Minibinder variants against a DUF866 domain-containing protein

Target, a DUF866 domain-containing protein from Ascomycota: MLALTLTAELNGVTDLRSDDTEANPFYYSFRVQCTSCRETHPNWVNISRFESHEQSGSRGEANFVWRCKNCKREHSASVRNPPATYPHSSPPQRRNIIEFDCRGLEFTEFKSEGDWLATGLESNTKFSGIDLSEGEWFDYDEKAGEEVSIKDVKWEIRRA

Starting binder: QLSPAGLSGRVAEIRRRNREKRKRLITEEVERRLADAEKYGFDHSNNPSFLASLMARLERVMAQ

In silico complex, binder last:
């Protein structure tokens, strides 16, 4: 079981979460490593909780299925729980965002490639189209009359 | 303190920077993914559904 964790400084916003619906899914992008042969996959993989793929040998379905070209074994990853929101805190705290049941593979790196949502801390203003790939985001909360930001974004993959 | 006109200009600049950043990053990722598809082909790790989703996001951003 692996968790994608987030730590970030939220200023004037809370409830940071992926913009992730069945109609417009968020794809979680990882580097993967085969646990059998320790080869790192050459490409980023993209996993949606709304995609299902059949596994061989009557093992059912998983959100991501991959056969390692080096060891020829079939590997999988599946989302265990719905994605969580990341609340404002002072100081910032690390929190699990999404957990994966990984079989035969490990995630070694995460890259944010998609839109995030957040809510004004006291104003309830809705912010969308948030890009965190460079570790920061800035905007203005017209209802609260203040600038808002997300800074020092740190992603870490941890055993859950 | 900023005047209403000065504050409006500052907000417009923040919003413009966000749009330009978002457009640039999506464009770069589409280009990277197309290059990967040419080099490695399509499979689950080079997911055509993700690429389609990414290209749809780019089209929306480019229409703004």
């Amino acid at each position: 079981m692996l968790a994608l964790t987030l730590t970030a400084e939220l200023n004037g916003v809370t409830d940071l979460r992926s913009d992730d619906t069945e109609a417009n899914p968020f794809y979680y992008s990882f580097r993967v490593q085969c646990t059998s042969c320790r080869e790192t996959h050459p490409n980023w993989v993209n996993i949606s909780r709304f995609e299902s793929h059949e596994q061989s040998g009557s093992r059912g379905e998983a959100n991501f299925v991959w056969r390692c070209k080096n060891c020829k074994r079939e590997h999988s990853a599946s989302v265990r729980n719905p994605p969580a929101t990341y609340p404002h805190s002072s100081p910032p705290q690390r929190r699990n965002i999404i957990e994966f049941d990984c079989r035969g593979l490990e995630f070694t790196e995460f890259k944010s490639e998609g839109d995030w949502l957040a809510t004004g801390l006291e104003s309830n203003t809705k912010f969308s189209g948030i890009d965190l790939s460079e570790g920061e985001w800035f905007d203005y909360d017209e209802k609260a009359g203040e600038e808002v930001s997300i800074k020092d974004v740190k992603w870490e993959i941890r055993r859950a | 303190q900023l005047s209403p006109a000065g504050l409006s200009g500052r907000v417009a600049e923040i919003r413009r920077r966000n749009r330009e950043k978002r457009k640039r990053l999506i464009t770069e990722e589409v280009e990277r993914r197309l290059a990967d598809a040419e080099k490695y082909g399509f499979d689950h790790s080079n997911n055509p559904s993700f690429l389609a989703s990414l290209m749809a996001r780019l089209e929306r951003v480019m229409a703004q």

All structures and shifts in binding described here are computed predictions, and none has been checked by experiment.

1. L7V+R10E+I14S+K21A alters helix 1 of the starting binder, the first working design. L7 touches target Y140, R10 pairs with target E147, I14 rests against target D139 and E147, and K21 meets target E134 and E136. The variant is expected to be a much weaker binder and is dropped. Of the four, only V7 keeps contact, and binder N18, R24 and L25 also lose interactions, suggesting that the helix loosens.

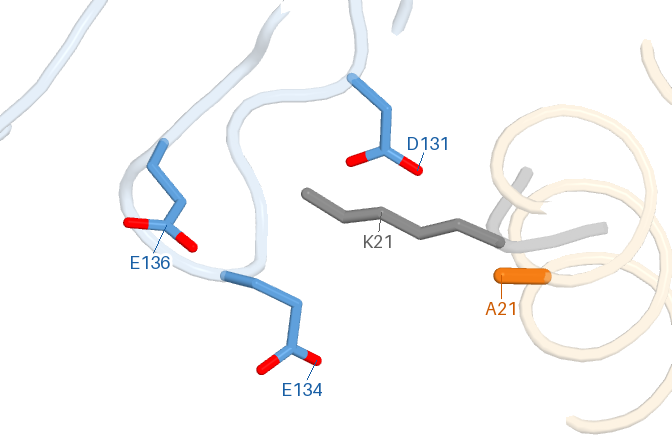
K21A near target D131, E134 and E136, with the old side chain gray, the new one orange and target residues blue. In every panel, a dashed line is a polar contact in that particular model; some don't hold up in repeat predictions, and the text doesn't count them.

2. R15N+R24T replaces two helix 1 arginines. R15 forms a salt bridge with target D139 and a hydrogen bond to the target Y140 backbone, while R24 pairs with target E134. A much weaker binder is expected, so both stay. The variant cannot be placed reliably, perhaps because short neutral side chains serve this acidic surface poorly.

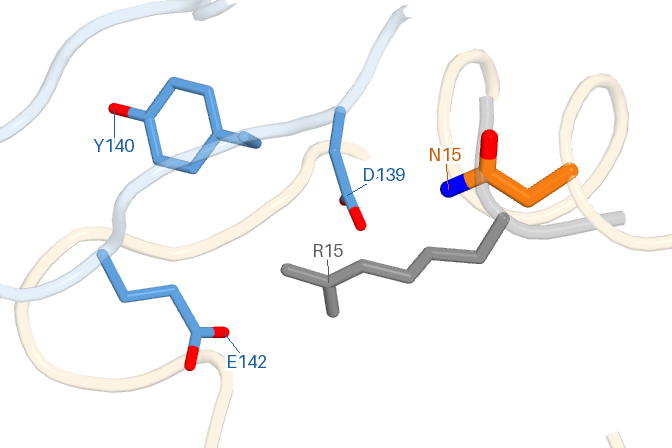
R15N, overlaid on the earlier pose, near target D139, Y140 and E142.

3. In A5P+I14L, both on helix 1, A5 has no steady partner and I14 touches target D139 and E147. Predicted binding is about level, and neither change is kept. L14 lies against target F138 and D139. Binder R10 and R24 lose their salt bridges, so these appear dispensable here.

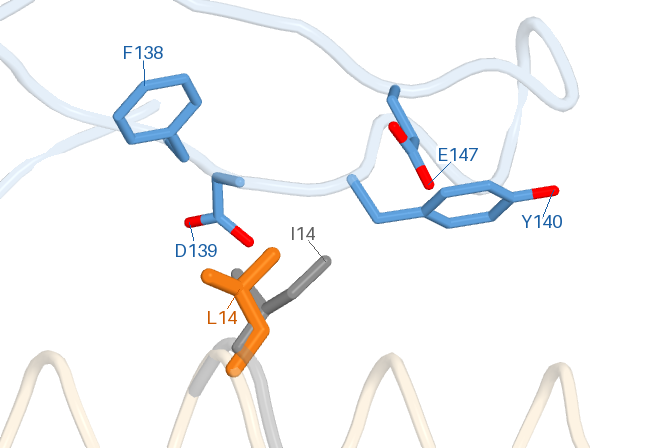
I14L beside target F138, D139, Y140 and E147.

4. R17M+F50T changes a non-contacting helix 1 residue and the helix 2 ring that lies against target Y27 and N46. This is expected to be a weaker binder and is set aside. T50 keeps both neighbors but may cover them less fully. M17 makes no contact, though its effect cannot be separated.

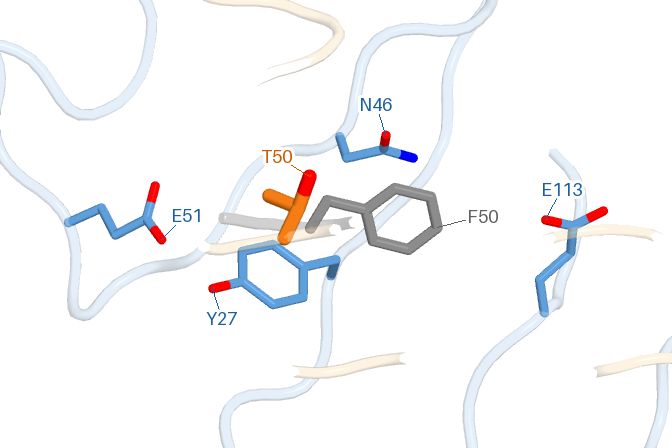
F50T with target Y27 and N46.

5. I14E+K21R+E29M+R32K runs along helix 1. I14 touches target D139 and E147, K21 meets target E134 and E136, E29 pairs with target K111 beside target E113, and R32 sits near the same lysine. An equally strong binder is expected, and the working design stands. E14 grazes target F138, R21 touches target E134, M29 touches target E113, and K32 is free. Relief of like-charge repulsion may offset the lost salt bridges.

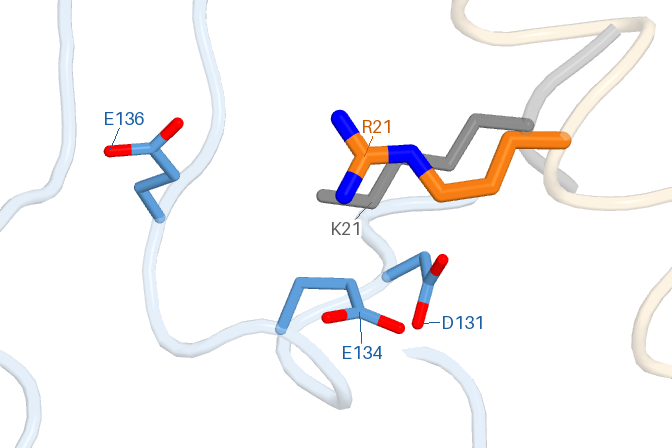
K21R near target D131, E134 and E136.

6. R10F+I26V+N47I+Q64E replaces the partners of target E147 (R10) and E51 (N47, on helix 2), plus two residues without contacts. Expected strength is about unchanged, and nothing is adopted. F10 lies against target Y140 and E147. I47 hardly reaches target E51, but binder S49 now hydrogen-bonds to it, which may compensate.

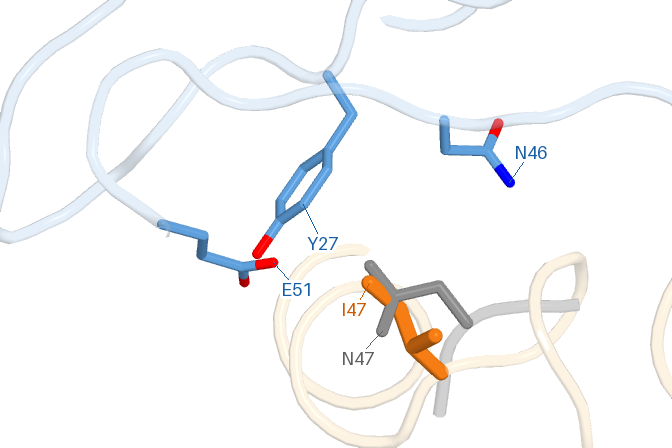
N47I with target Y27, N46 and E51.

7. R33H+S53Y changes one residue per helix. R33 bonds to target N46 and E113 near the like-charged target K111, and S53 touches target Y27. The variant is expected to be a comparable binder and is not kept. H33 loses contact, while Y53 stays on target Y27. Binder R32 takes over the bridge to target E113, possibly covering the loss.

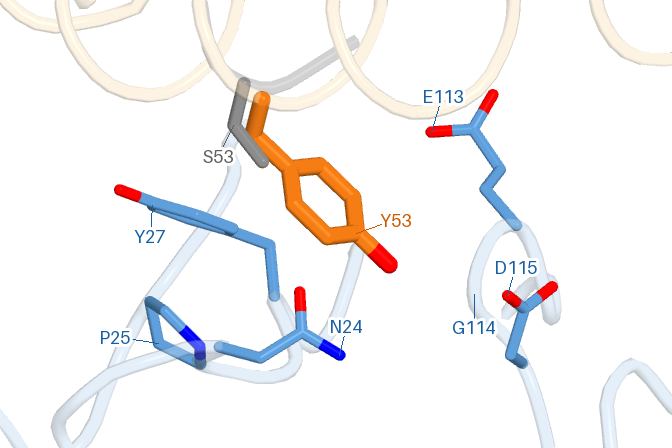
S53Y near target P25, Y27 and E113.

8. R10F+K21R returns to helix 1, where R10 pairs with target E147 and K21 touches target E134 and the E136 backbone. It is expected to be a stronger binder and becomes the working design. F10 rests against target E147, and R21 gains a salt bridge to target E134, a plausible source of the gain. Each change appeared earlier in a neutral combination, so neither earns sole credit.

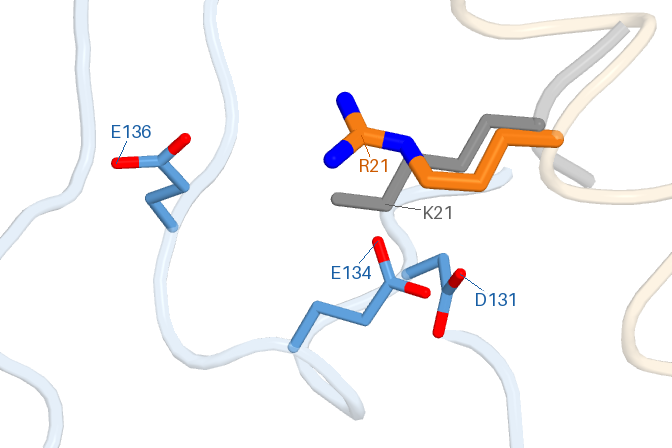
K21R beside target D131, E134 and E136.

9. V11D+R33L+H44V+R57Y spans both helices and the connecting loop. V11 touches target Y140, R33 bonds to target W44 and N46, H44 lies on target F64 and V65, and R57 engages target E113, G114 and D115. The prediction is a much weaker binder, which is discarded. No dependable pose emerges. An acid beside target Y140 and the removal of two arginines are plausible causes.

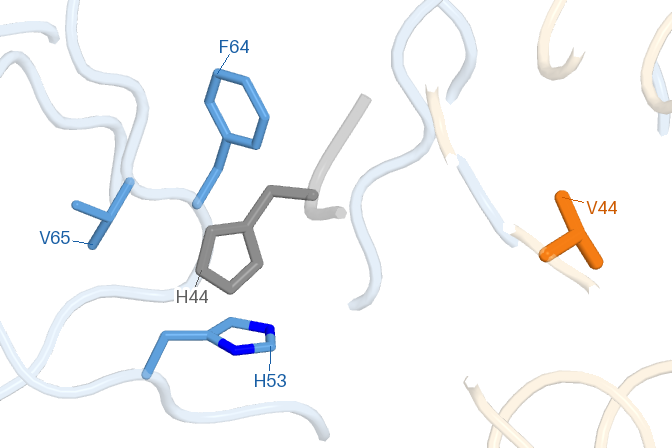
H44V, overlaid on the earlier pose, with target H53, F64 and V65.

10. F10Y+I14L+A35R+H44N alters helix 1 and the loop. F10 touches target E147, I14 target D139, and H44 target F64 and V65, while A35 has no partner. With similar binding expected, the working design stays. Y10 hydrogen-bonds to target E147 and N44 to the target V65 backbone, L14 touches target F138 and D139, and R35 is free. These sites seem to accept alternative contacts.

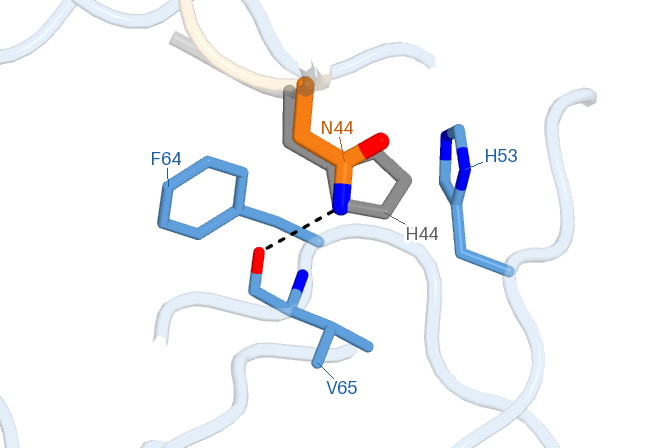
H44N near target H53, F64 and V65.

11. N47K+F50S lies on helix 2, where N47 bonds to target E51 and F50 covers target Y27 and N46. The pair is expected to give a weaker binder and is dropped. K47 gains a salt bridge to target E51 and a bond to the target N46 backbone, and S50 keeps its neighbors. Binder R60 loses target N24, but the contacts do not clearly explain the result.

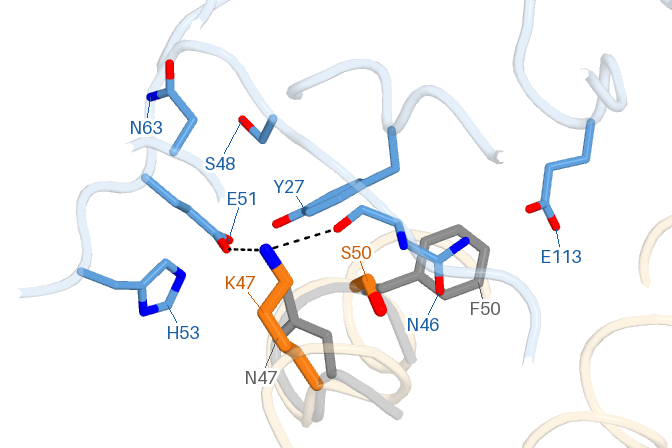
N47K+F50S with target Y27, N46 and E51.

12. R22L+R24E+N47Y+S53D affects both helices. R22 and R24 form salt bridges with target D115 and E134, respectively, N47 bonds to target E51, and S53 touches target Y27. Expected to be a much weaker binder, it is not retained. In its different pose, L22 and E24 lack contacts, Y47 only brushes the target, and D53 stays on target Y27. Trading positive charge for negative probably suits this acidic face badly.

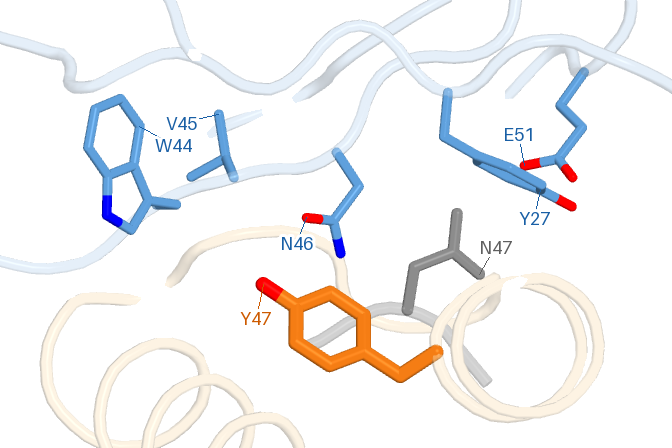
N47Y near target W44, V45, N46 and E51.

13. H44D+F50S replaces the loop histidine on target F64 and V65 and the helix 2 ring on target Y27 and N46. Neither a stronger nor a weaker binder is expected, and the working design holds. D44 retains target F64, and S50 retains both neighbors. New contacts from binder R21, R22 and L25 may make up for the smaller side chains.

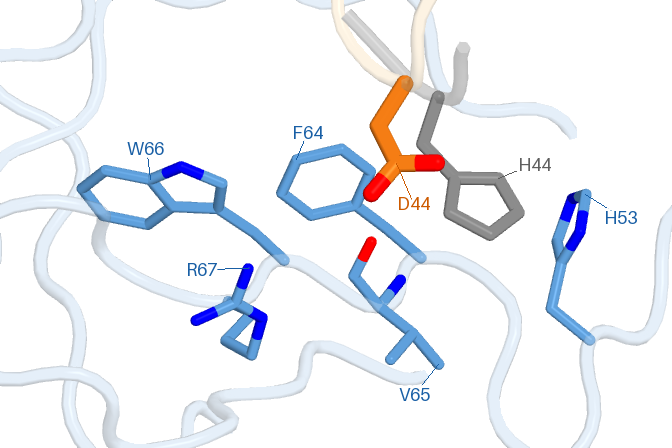
H44D beside target F64, V65 and R67.

14. H44L+F50L puts leucine at the same two sites, facing target F64 and V65 and target Y27 and N46. The expected result is a weaker binder, so neither is kept. L50 keeps its neighbors and adds a backbone hydrogen bond to target Y27. L44 has no steady contact, making the loop a likely source of the loss.

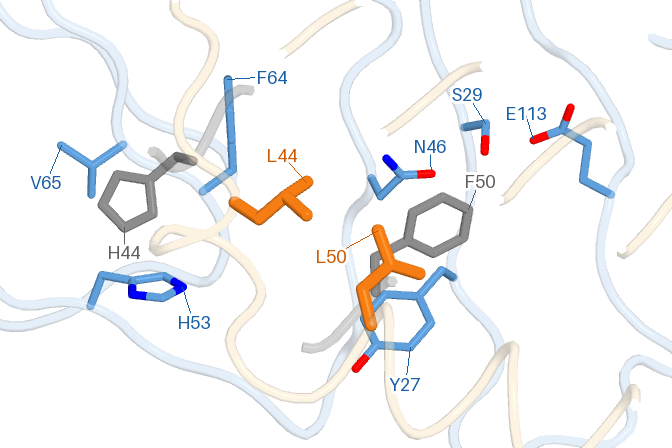
H44L+F50L with target Y27, N46, F64 and V65.

15. R15E+R21V+R22P+R60V removes four arginines. On helix 1, R15 pairs with target D139 and E142, R21 with target E134, and R22 with target D115. On helix 2, R60 bonds to target N24. A much weaker binder is expected, and the variant is discarded. Its placement is uncertain. Charge reversal likely repels the target's acids, and proline may distort the helix.

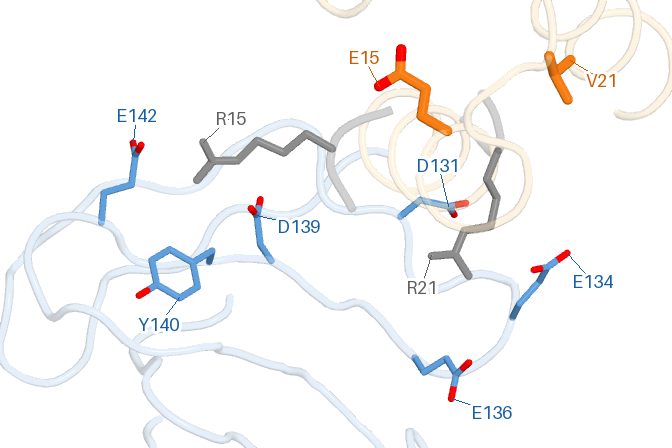
R15E+R21V, overlaid on the earlier pose, near target E134, D139 and E142.

16. R15W+N18E+E29D+D36S is confined to helix 1. R15 engages target D139, Y140 and E142, N18 bonds to the target F138 backbone, E29 pairs with target K111, and D36 grazes target N43. This variant is expected to be a much weaker binder and is dropped. As with both earlier replacements of R15, no reliable pose is found, which implicates that arginine without isolating it.

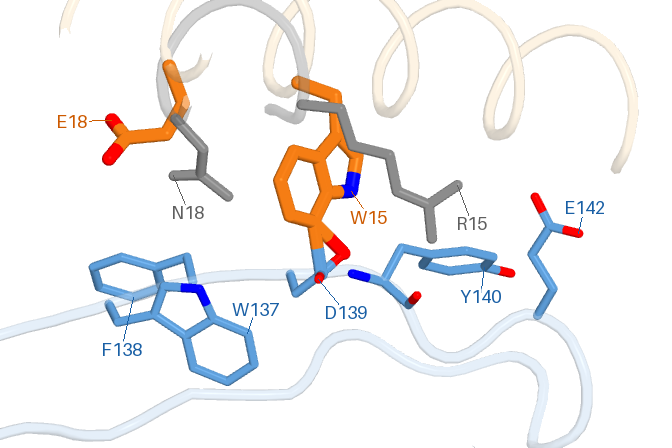
R15W+N18E with target F138, D139, Y140 and E142.

17. F10H+N18I+F50T+S53I changes two residues per helix. F10 touches target E147, N18 bonds to the target F138 backbone, and F50 and S53 share target Y27. Predicted binding is much weaker, and the working design stays. The pose shifts: H10 bonds to target E147, I18 touches target D139, T50 skims target N46, and I53 meets target Y27 and N46. Isoleucine's side chain cannot replace the N18 hydrogen bond, which may contribute.

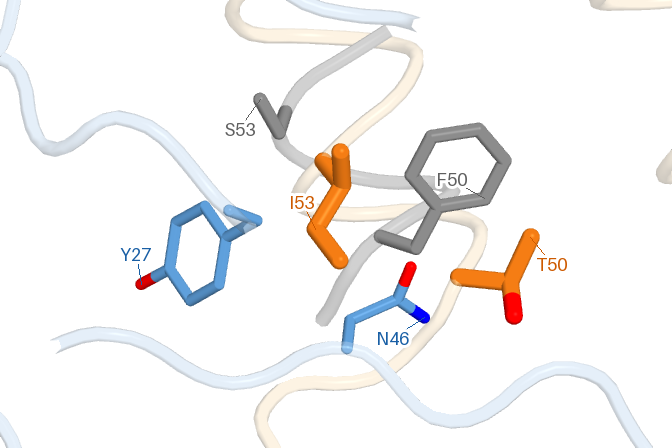
F50T+S53I near target Y27 and N46, with the old binder overlaid on the new pose.

18. E38R+P48E+A56E+L58Y changes one residue on helix 1 and three on helix 2, none in steady contact with the target. A stronger binder is expected, and this becomes the working design. The new residues also lack contacts. Binder F10, R15 and R21 gain interactions with target Y140, D139 and E136, respectively, while binder N47 and R57 lose some. The benefit is presumably indirect, perhaps through helix stability or positioning.

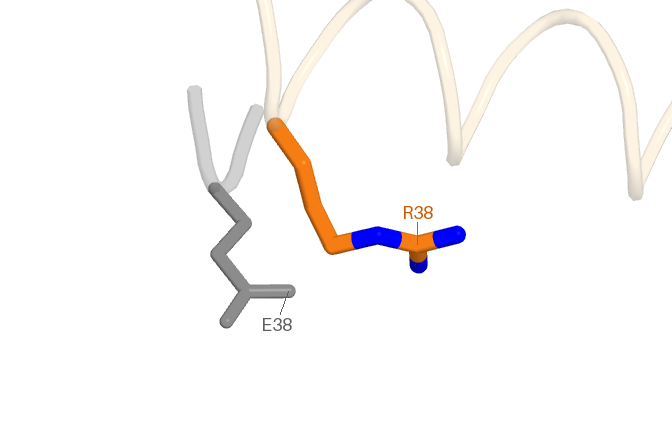
E38R, with no target residue close enough to draw.

19. R24K+R33Y+N46L+S49D involves both helices. R24 pairs with target E134, and R33 meets target S29, W44 and N46. Binder N46 hydrogen-bonds to target N46, H53 and N63, and S49 to target Y27 and E51. The variant is expected to be a weaker binder and is not kept. K24, Y33 and L46 make only glancing contacts, and D49 sits near the like-charged target E51. Lost hydrogen bonds and added repulsion probably both contribute.

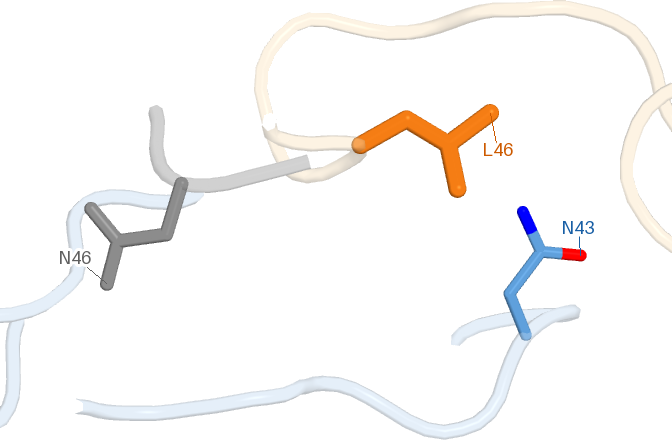
Binder N46L near target N43, with the old binder overlaid on the new pose.

The best design is variant 18, which carries R10F+K21R+E38R+P48E+A56E+L58Y. It has a confidently modelled interface and is expected to be a much stronger binder than the start.

Final binder: QLSPAGLSGFVAEIRRRNRERRKRLITEEVERRLADARKYGFDHSNNESFLASLMERYERVMAQ

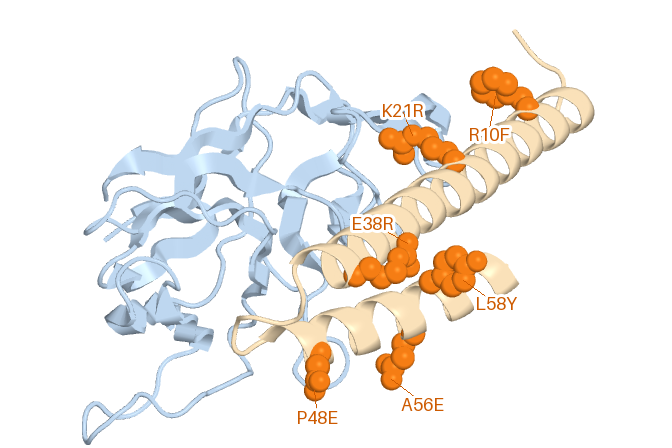
The final complex, with the target pale blue, the binder pale orange and side chains that differ from the start as orange spheres.

The predictions favor a positively charged helix 1 along the target's acidic surface, although every variant combines changes and single-site preferences remain inferences. Binder R15 pairs with target D139 and E142, R21 and R24 with target E134, and R22 with target D115. Binder N18 supplies a hydrogen bond to the target F138 backbone, and nonpolar binder L7, F10 and V11 cover target Y140.

At the loop and helix 2, the models favor a polar residue at binder position 44, small neutral hydrogen-bonding residues at 46 and 49, and usually phenylalanine at 50 against target Y27. Binder position 14 is tolerant, and positions outside the interface are worth varying. The predictions disfavor replacing binder R15, N18 or R22, putting aliphatic residues at binder 44 or 46, and adding acids that face the target's own.